Minibinder design against XisI from Cyanophyceae

Target, XisI protein: MEPQPSTSLTQHIQPNEMVPIEICQQAIIETLLESIPVNLIPDTLQVVSVFDRQRDRYQLLCQGWVKEEKRVFYPVIHIEIIHGKVWIQHNQSDLDIGEALSNHGIPKSQIVLGLYPPSIRQLNPTYAVQH

Starting binder: SRKIEAFFRLLNALDNPLGPFEHYDIPIDTDEIRALVAAGDVARLRSRFRERARDHPEVAPEIEYRADRLIEAVREFRA

This is the structural model for those sequences.
């Protein structure tokens, strides 16, 4: 193996570094927009997004009516960025959000399964527990 | 690992995603569902969800989809 220029190439391929917040923001938005379930809910309901890039709160909401009698309004997914880590705080879809975020470039070591208490999070050491 | 991932998919299917039943005001016996999951009784799980889908046709596609995902998670965890 021939030696490489030590500074430039090494800096580009350092393992285990946290991805920057702009990458996390884009990955969250792409993941949430791709997860909107267009074919599984009544046409009287809609899933809407609420994205706050200034405060890093990202949510899908389901809203509408069933039988013109039942008001439906609830958070489907809620994700936050807290101290550089991506927190999955709520998930009432059956989507594996952690896997989906990872497929959009966020390492699982930078994702916290915030919908579970710490004792449950510790069962999956691939993800971060907190910070 | 595959076992840990299946466990978390099962948790997601049990505790959080019963939300559509709550949000659609559909009664479901959650203690019975948890017991059937613990027993691995996929036939009765399917029957219980099909009963609900028949009674609530406006949301039946979602009910049946979530039932299929729960049953898959149960089978995967027990495999």
């Amino acid at each position: 193996m021939e030696p490489q220029p030590s500074t430039s190439l090494t800096q580009h391929i350092q393992p285990n570094e946290m991805v920057p917040i702009e990458i996390c923001q884009q990955a969250i938005i792409e993941t949430l927009l791709e997860s909107i379930p267009v074919n599984l809910i009544p046409d009287t309901l809609q899933v809407v997004s609420v994205f706050d890039r200034q405060r890093d709160r990202y949510q899908l909401l389901c809203q509408g009516w069933v039988k013109e009698e039942k008001r439906v309004f609830y958070p489907v997914i809620h994700i936050e960025i807290i101290h550089g880590k991506v927190w999955i705080q709520h998930n009432q879809s059956d989507l594996d959000i952690g896997e989906a975020l990872s497929n959009h470039g966020i390492p699982k070591s930078q994702i916290v399964l915030g919908l579970y208490p710490p004792s449950i999070r510790q069962l999956n050491p691939t993800y971060a527990v907190q910070h | 690992s595959r076992k840990i991932e299946a466990f978390f998919r099962l948790l997601n299917a049990l505790d959080n995603p019963l939300g559509p039943f709550e949000h659609y005001d559909i009664p479901i016996d959650t203690d019975e569902i948890r017991a059937l999951v613990a027993a691995g009784d996929v036939a009765r799980l399917r029957s219980r969800f099909r009963e609900r889908a028949r009674d609530h046709p406006e949301v039946a596609p979602e009910i049946e989809y979530r039932a299929d995902r729960l049953i898959e998670a149960v089978r995967e965890f027990r495999a």

Every structure here is a computed model, and every statement about binding is a prediction drawn from the modelled interface, not a measurement.

1. E58Q/E62D. The first parent was the starting binder, whose loop residue E58 rested against target V66 and K67, while E62 in helix 4 grazed target L40 and I41. The variant was predicted to lose much of its affinity. It could not be placed reliably on the target, so neither change could be singled out.

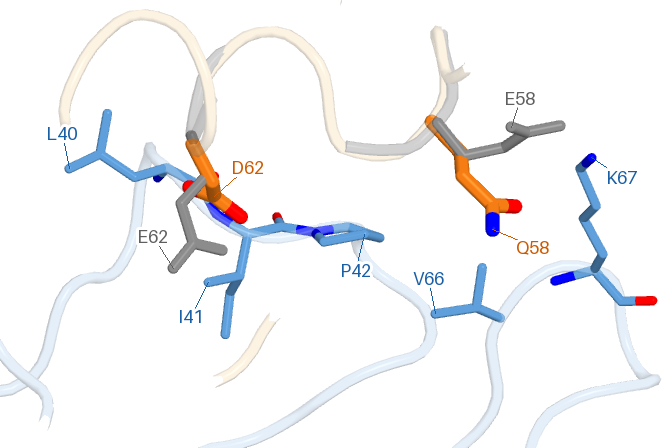
E58Q/E62D laid onto the parent's pose near target L40, I41, P42, V66 and K67, with old side chains gray, new ones orange and target residues blue. Dashes in these pictures mark polar contacts in a single prediction; some don't hold up in repeat predictions, and the text doesn't count them.

2. E58I/V59I. Beside E58 and its contacts with target V66 and K67, binder V59 leaned on target P42. This binder was expected to bind far less avidly than the parent. Again no trustworthy pose emerged. Both trials removed the charge at 58, which may have mattered near a lysine, but neither tested that alone.

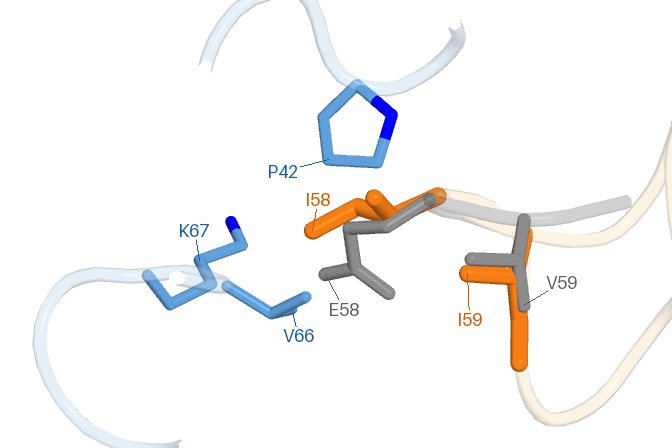
E58I/V59I with target P42, V66 and K67.

3. N12H/P20V. In helix 1, N12 hydrogen-bonded to target N91, and P20 had no consistent partner. The pair was predicted to enhance affinity and became the parent. H12 lay against N91 and hydrogen-bonded to the backbone of target S93, while binder D25 gained a salt bridge to target K70. V20 stayed unengaged. Histidine's longer reach may have helped, as may removing a proline from a helix.

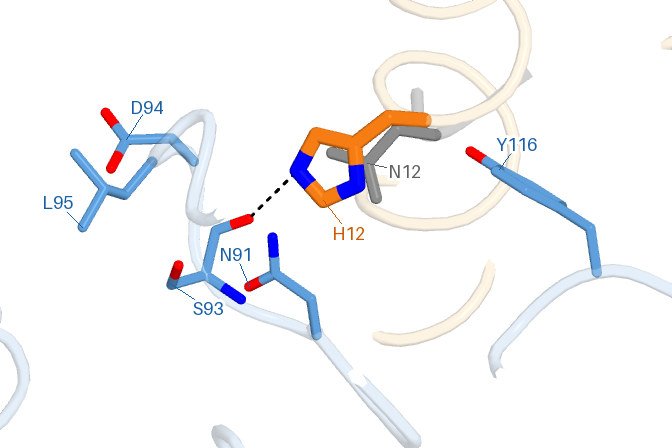
N12H with target N91, S93, D94, L95 and Y116.

4. V20G/Y24F. V20 had no regular contact, whereas Y24, also in helix 1, sat on target L45, V66 and V72. The model predicted a loss of affinity. F24 kept those partners and G20 brushed target Q92, but binder V59 left target P42 and binder R66 lost its bond to the Q92 backbone. Glycine may have loosened the helix, though the missing hydroxyl could also have contributed.

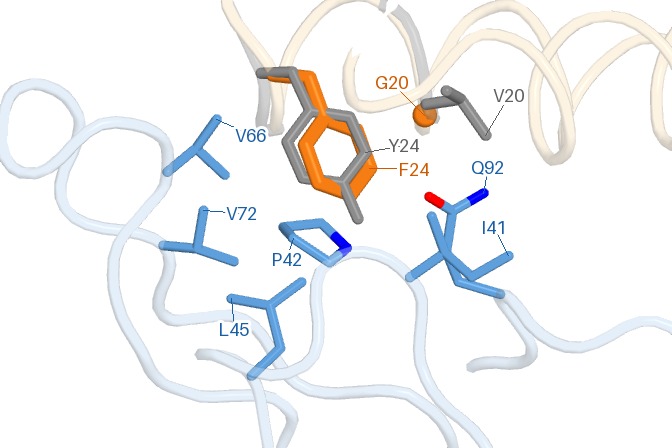
V20G/Y24F with target I41, P42, L45, V66, V72 and Q92.

5. H23N/Y65H. H23 in helix 1 touched target Y74 and Q92, hydrogen-bonding to the latter. Y65 in helix 4 touched target L40 and D94 and hydrogen-bonded to D94. The variant was expected to bind about as avidly as the parent, which stayed. Both smaller residues preserved the hydrogen bonds. Binder H12 and R66 gained contacts with D94, perhaps offset by binder D25 letting go of target K70.

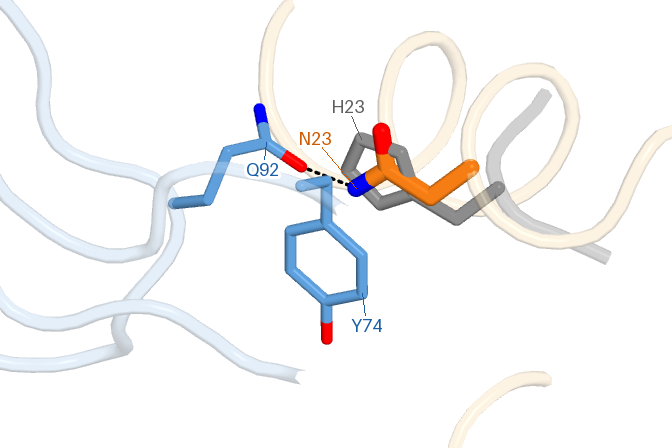
H23N with target Y74 and Q92.

6. N16W/H23Q. N16 in helix 1 hydrogen-bonded to target Q92 and the S93 backbone, and H23 met target Y74 and Q92. The pair was predicted to roughly preserve affinity and was not kept. W16 spread across target Q92, S93 and D94, and Q23 still bonded to Q92. The larger contact surface may have made up for lost polar interactions, including the salt bridge from binder D25 to target K70.

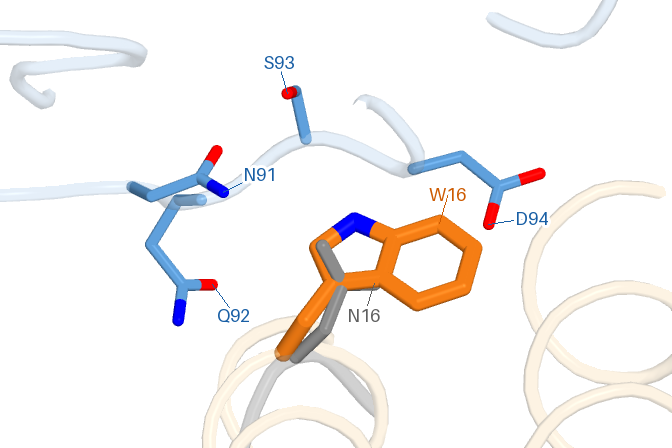
N16W with target N91, Q92, S93 and D94.

7. F8I. F8 in helix 1 nestled among target L113, Y116, I120, L123 and N124. The variant was predicted to lose affinity. I8 reached only Y116, and binder D25 lost its salt bridge. Isoleucine is hydrophobic too, but it apparently could not fill this largely nonpolar pocket as the flat ring had.

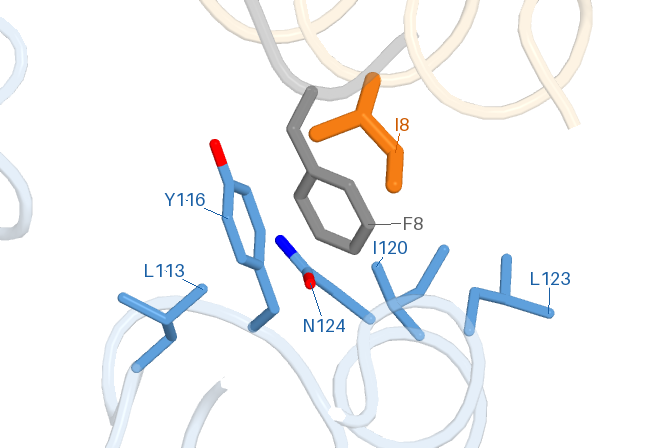
F8I with target L113, Y116, I120, L123 and N124.

8. Y65H/R66K. Y65 lay against target L40 and bonded to D94, while its helix 4 neighbour R66 bonded to the backbone of target Q92. This binder was expected to bind more avidly, and it became the parent. H65 retained L40 and the D94 hydrogen bond, K66 formed a salt bridge with D94, and binder H12 added contacts to target N91 and D94. Gathering polar and positive groups around that aspartate plausibly helped, though neither change was tested alone.

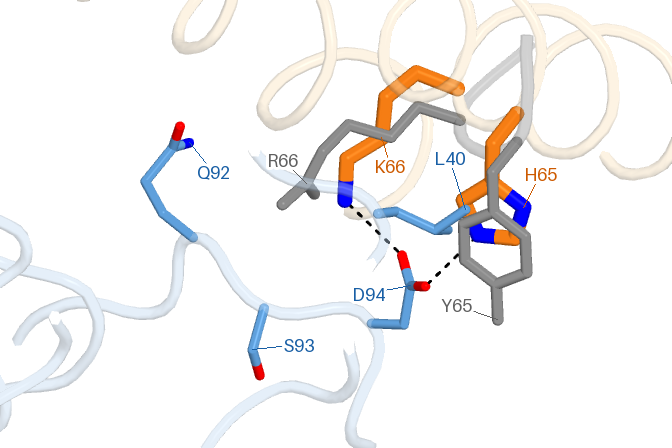
Y65H/R66K with target L40, Q92, S93 and D94.

9. F8I/H12D. F8 filled its pocket around target Y116, and H12 bonded to target N91 and the S93 backbone while resting on D94. The pair was predicted to lower affinity sharply. I8 touched target Y116, L123 and N124, but D12 merely skimmed Y116. The drop exceeded that of F8I alone in the earlier parent, suggesting that a short, negative side chain was a poor fit near D94.

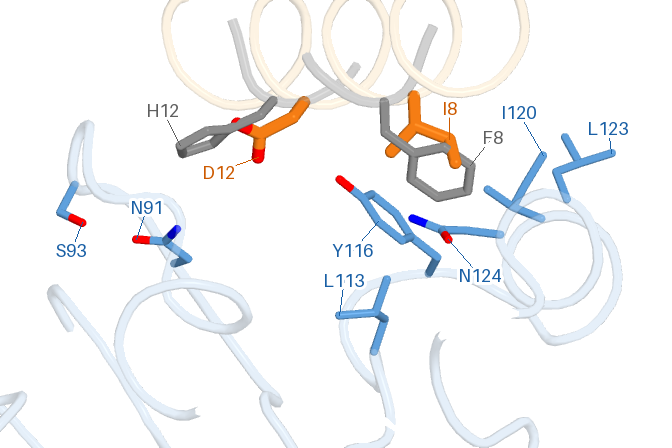
F8I/H12D with target N91, S93, L113, Y116, I120, L123 and N124.

10. Y24F. Y24 covered target L45, V66 and V72. Predicted affinity fell. F24 covered the same residues, and elsewhere the binder only reshuffled its contacts with target Q92. The contacts did not explain the loss, but this isolated change suggested that the hydroxyl mattered, consistent with trial 4.

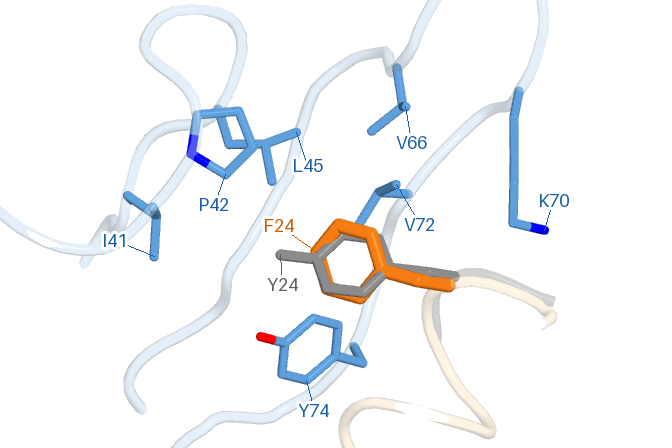
Y24F with target I41, P42, L45, V66, K70, V72 and Y74.

11. H12N/A13Q. H12 engaged target N91, S93 and D94, while A13, next to it in helix 1, had no lasting contact. The variant was expected to bind much less avidly than the parent. N12 held only the N91 bond, and Q13 just reached D94. Binder V59 and H65 also slipped off target P42 and L40, respectively. This fitted a preference for histidine at 12, although Q13 may have shared the blame.

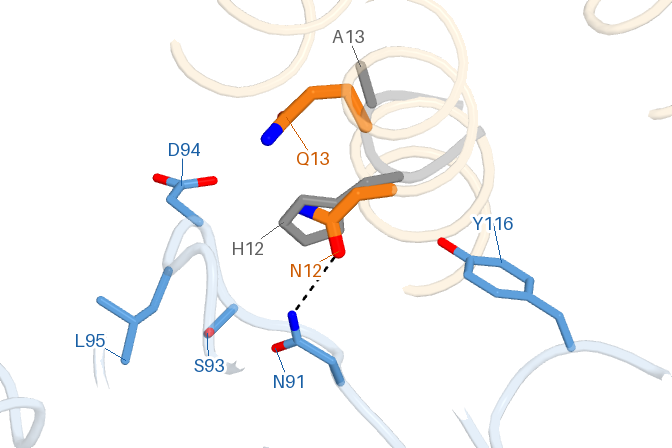
H12N/A13Q with target N91, S93, D94, L95 and Y116.

12. F8H/G19N. F8 occupied the pocket running from target L113 to N124, and G19 in helix 1 lightly touched target Q92. The combination was predicted to lower affinity. H8 touched and hydrogen-bonded to target Y116 and I120 but missed the rest of the pocket, while N19 bonded to Q92. The added hydrogen bonds apparently did not repay the lost nonpolar contact.

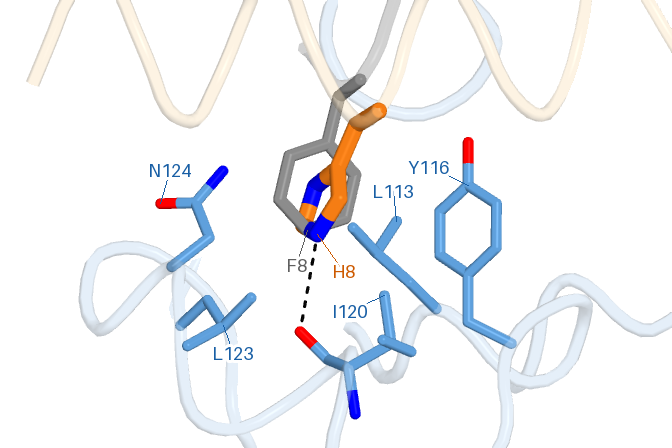
F8H with target L113, Y116, I120, L123 and N124.

13. F8K/N16H. F8 sat in the same pocket, and N16 touched target Q92 and bonded to the S93 backbone. A large loss of affinity was predicted. K8 found no stable partner, although H16 bonded to target Q92 and the N91 backbone. Burying a charge among nonpolar side chains is costly, so the vacated pocket was the likelier cause.

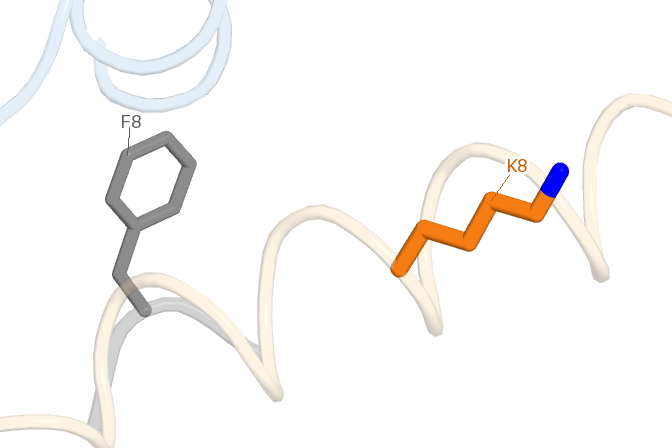
F8K with the old binder laid onto the new pose, where no target residue is close enough to be drawn.

14. F8D/Y24Q. F8 contacted the target's L113 to N124 pocket, and Y24 its L45, V66 and V72 patch. This binder was expected to bind far more weakly than the parent. Its position on the target was left uncertain, plausibly because both aromatic anchors had given way to polar groups at once.

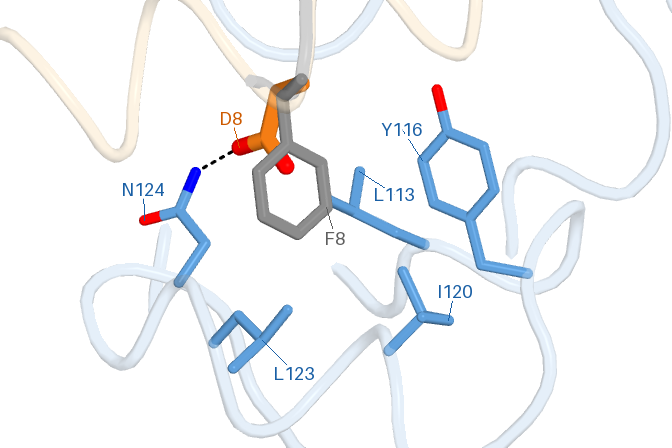
F8D with target L113, Y116, I120, L123 and N124.

15. F8S/E58D. F8 lay in its pocket, and E58 against target V66 and K67. The pair came out as strongly affinity-lowering in the prediction. D58 kept both partners, whereas S8 scarcely reached target Y116. Binder H12 and R69 also stopped resting on target D94. Serine was probably too small and polar to replace the ring.

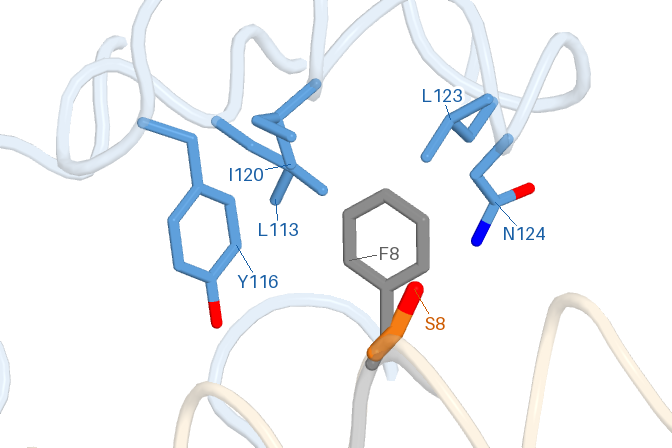
F8S with target L113, Y116, I120, L123 and N124.

16. V20A/E62M. V20 brushed target Q92, and E62 made only glancing contact with target L40, I41 and Y74. The variant was predicted to gain affinity and became the parent. A20 and M62 remained peripheral, near Q92 and L40/I41 respectively, while binder N16 and H23 gained contacts with Q92. The direct contacts explained little. Alanine favors helices, and methionine may have suited the nonpolar neighbours better than glutamate.

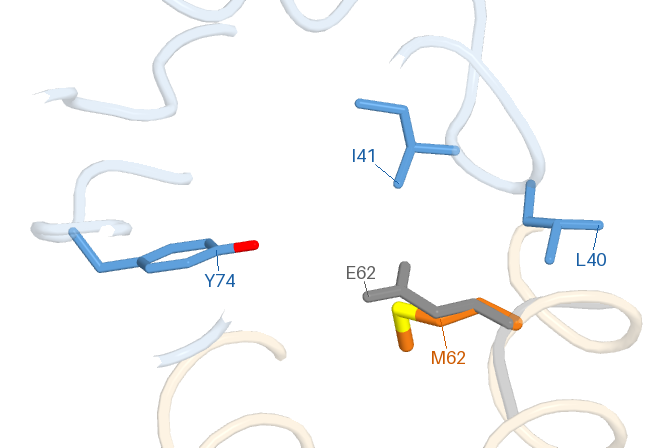
E62M with target L40, I41 and Y74.

17. A13H/V42T. Neither binder A13 nor binder V42, in helix 3, touched the target consistently. The variant was expected to bind about as avidly as the parent and was not adopted. H13 grazed target D94, and T42 remained unengaged. Binder H12 and V59 shed some contacts at little apparent cost, and both changed positions seemed peripheral.

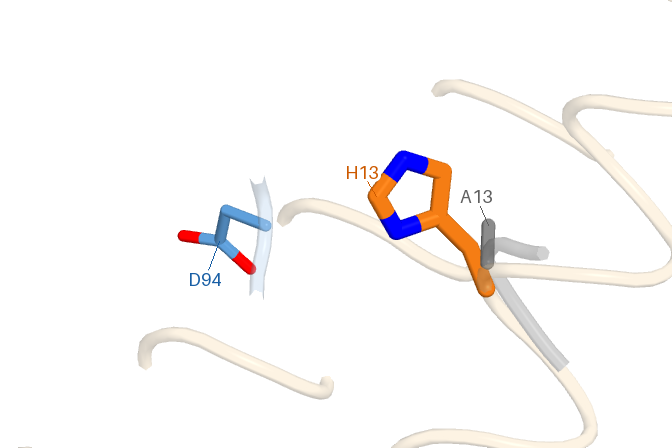
A13H with target D94.

18. F8L/L11E. F8 filled its pocket, and L11, a helical turn away, also leaned on target Y116. The pair was predicted to reduce affinity. L8 kept only Y116, E11 lost touch with the target, and binder H12 gave up contacts with target N91 and D94. Like isoleucine, leucine seemed an incomplete substitute for the ring, and a charge beside the pocket may have added to the loss.

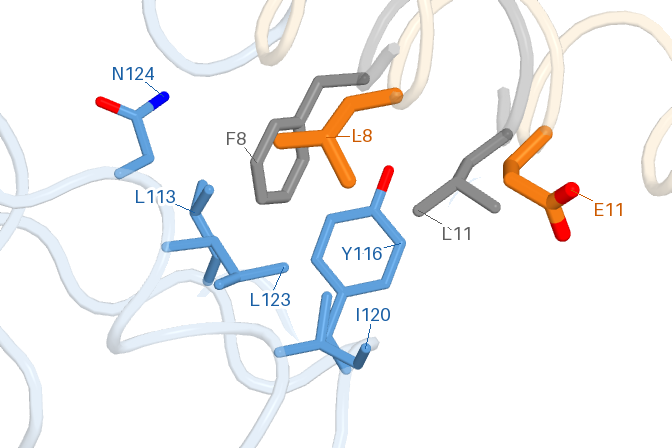
F8L/L11E with target L113, Y116, I120, L123 and N124.

19. H23N. H23 rested against target Y74 and Q92, by now without a hydrogen bond. The variant was predicted to gain affinity and was kept. N23 held on to Y74 and hydrogen-bonded to Q92, while binder R69 gained a salt bridge with target D94. The compact amide probably met Q92 better in this parent. Paired with Y65H in trial 5, the same change had brought no predicted gain, so context seemed to matter.

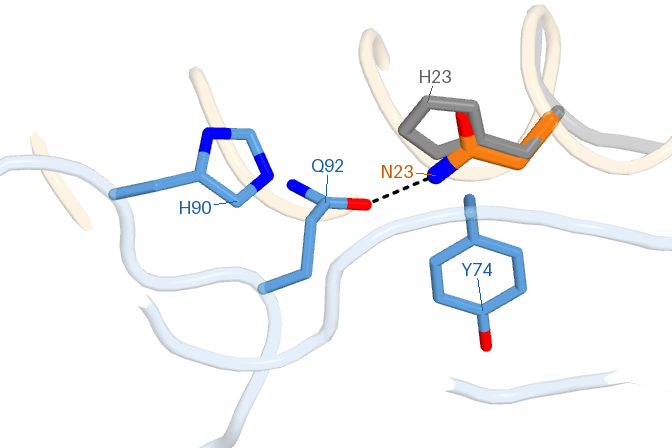
H23N with target Y74, H90 and Q92.

The best design overall came from trial 19 and carried N12H/P20A/H23N/E62M/Y65H/R66K. It was predicted to bind far better than the starting binder, with a confidently modelled interface.

Final binder: SRKIEAFFRLLHALDNPLGAFENYDIPIDTDEIRALVAAGDVARLRSRFRERARDHPEVAPMIEHKADRLIEAVREFRA

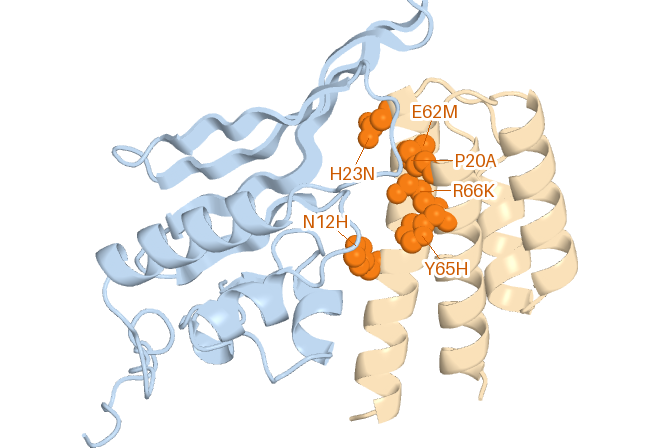
The whole final complex, with the target pale blue, the binder pale orange and the side chains that differ from the start as orange spheres.

For this target, the predictions favored aromatic anchors on either side of a polar centre. Binder position 8 did best with phenylalanine in the pocket formed by target L113, Y116, I120, L123 and N124, flanked by binder I4 and L11. Every variant with an aliphatic, polar or charged replacement fared worse. Position 24 favored tyrosine over phenylalanine on target L45, V66 and V72, and in the final model it also hydrogen-bonded to target Y74.

Between the anchors, the target's N91 to D94 stretch called for hydrogen-bonding partners: histidine at binder 12, asparagine at 23, and asparagine at 16, though a variant with tryptophan there was tolerated. Target D94 paired with binder H65 and R69. K66 arrived in an improving pair, but its salt bridge was not a feature of the final model. Alanine at 20 and methionine at 62 were likewise favored only as a pair.

The predictions argued against shrinking or charging position 8, removing the hydroxyl at 24, and placing an acid at 12. More tentatively, they favored keeping an acid at binder 58 and valine at 59, opposite target V66, K67 and P42.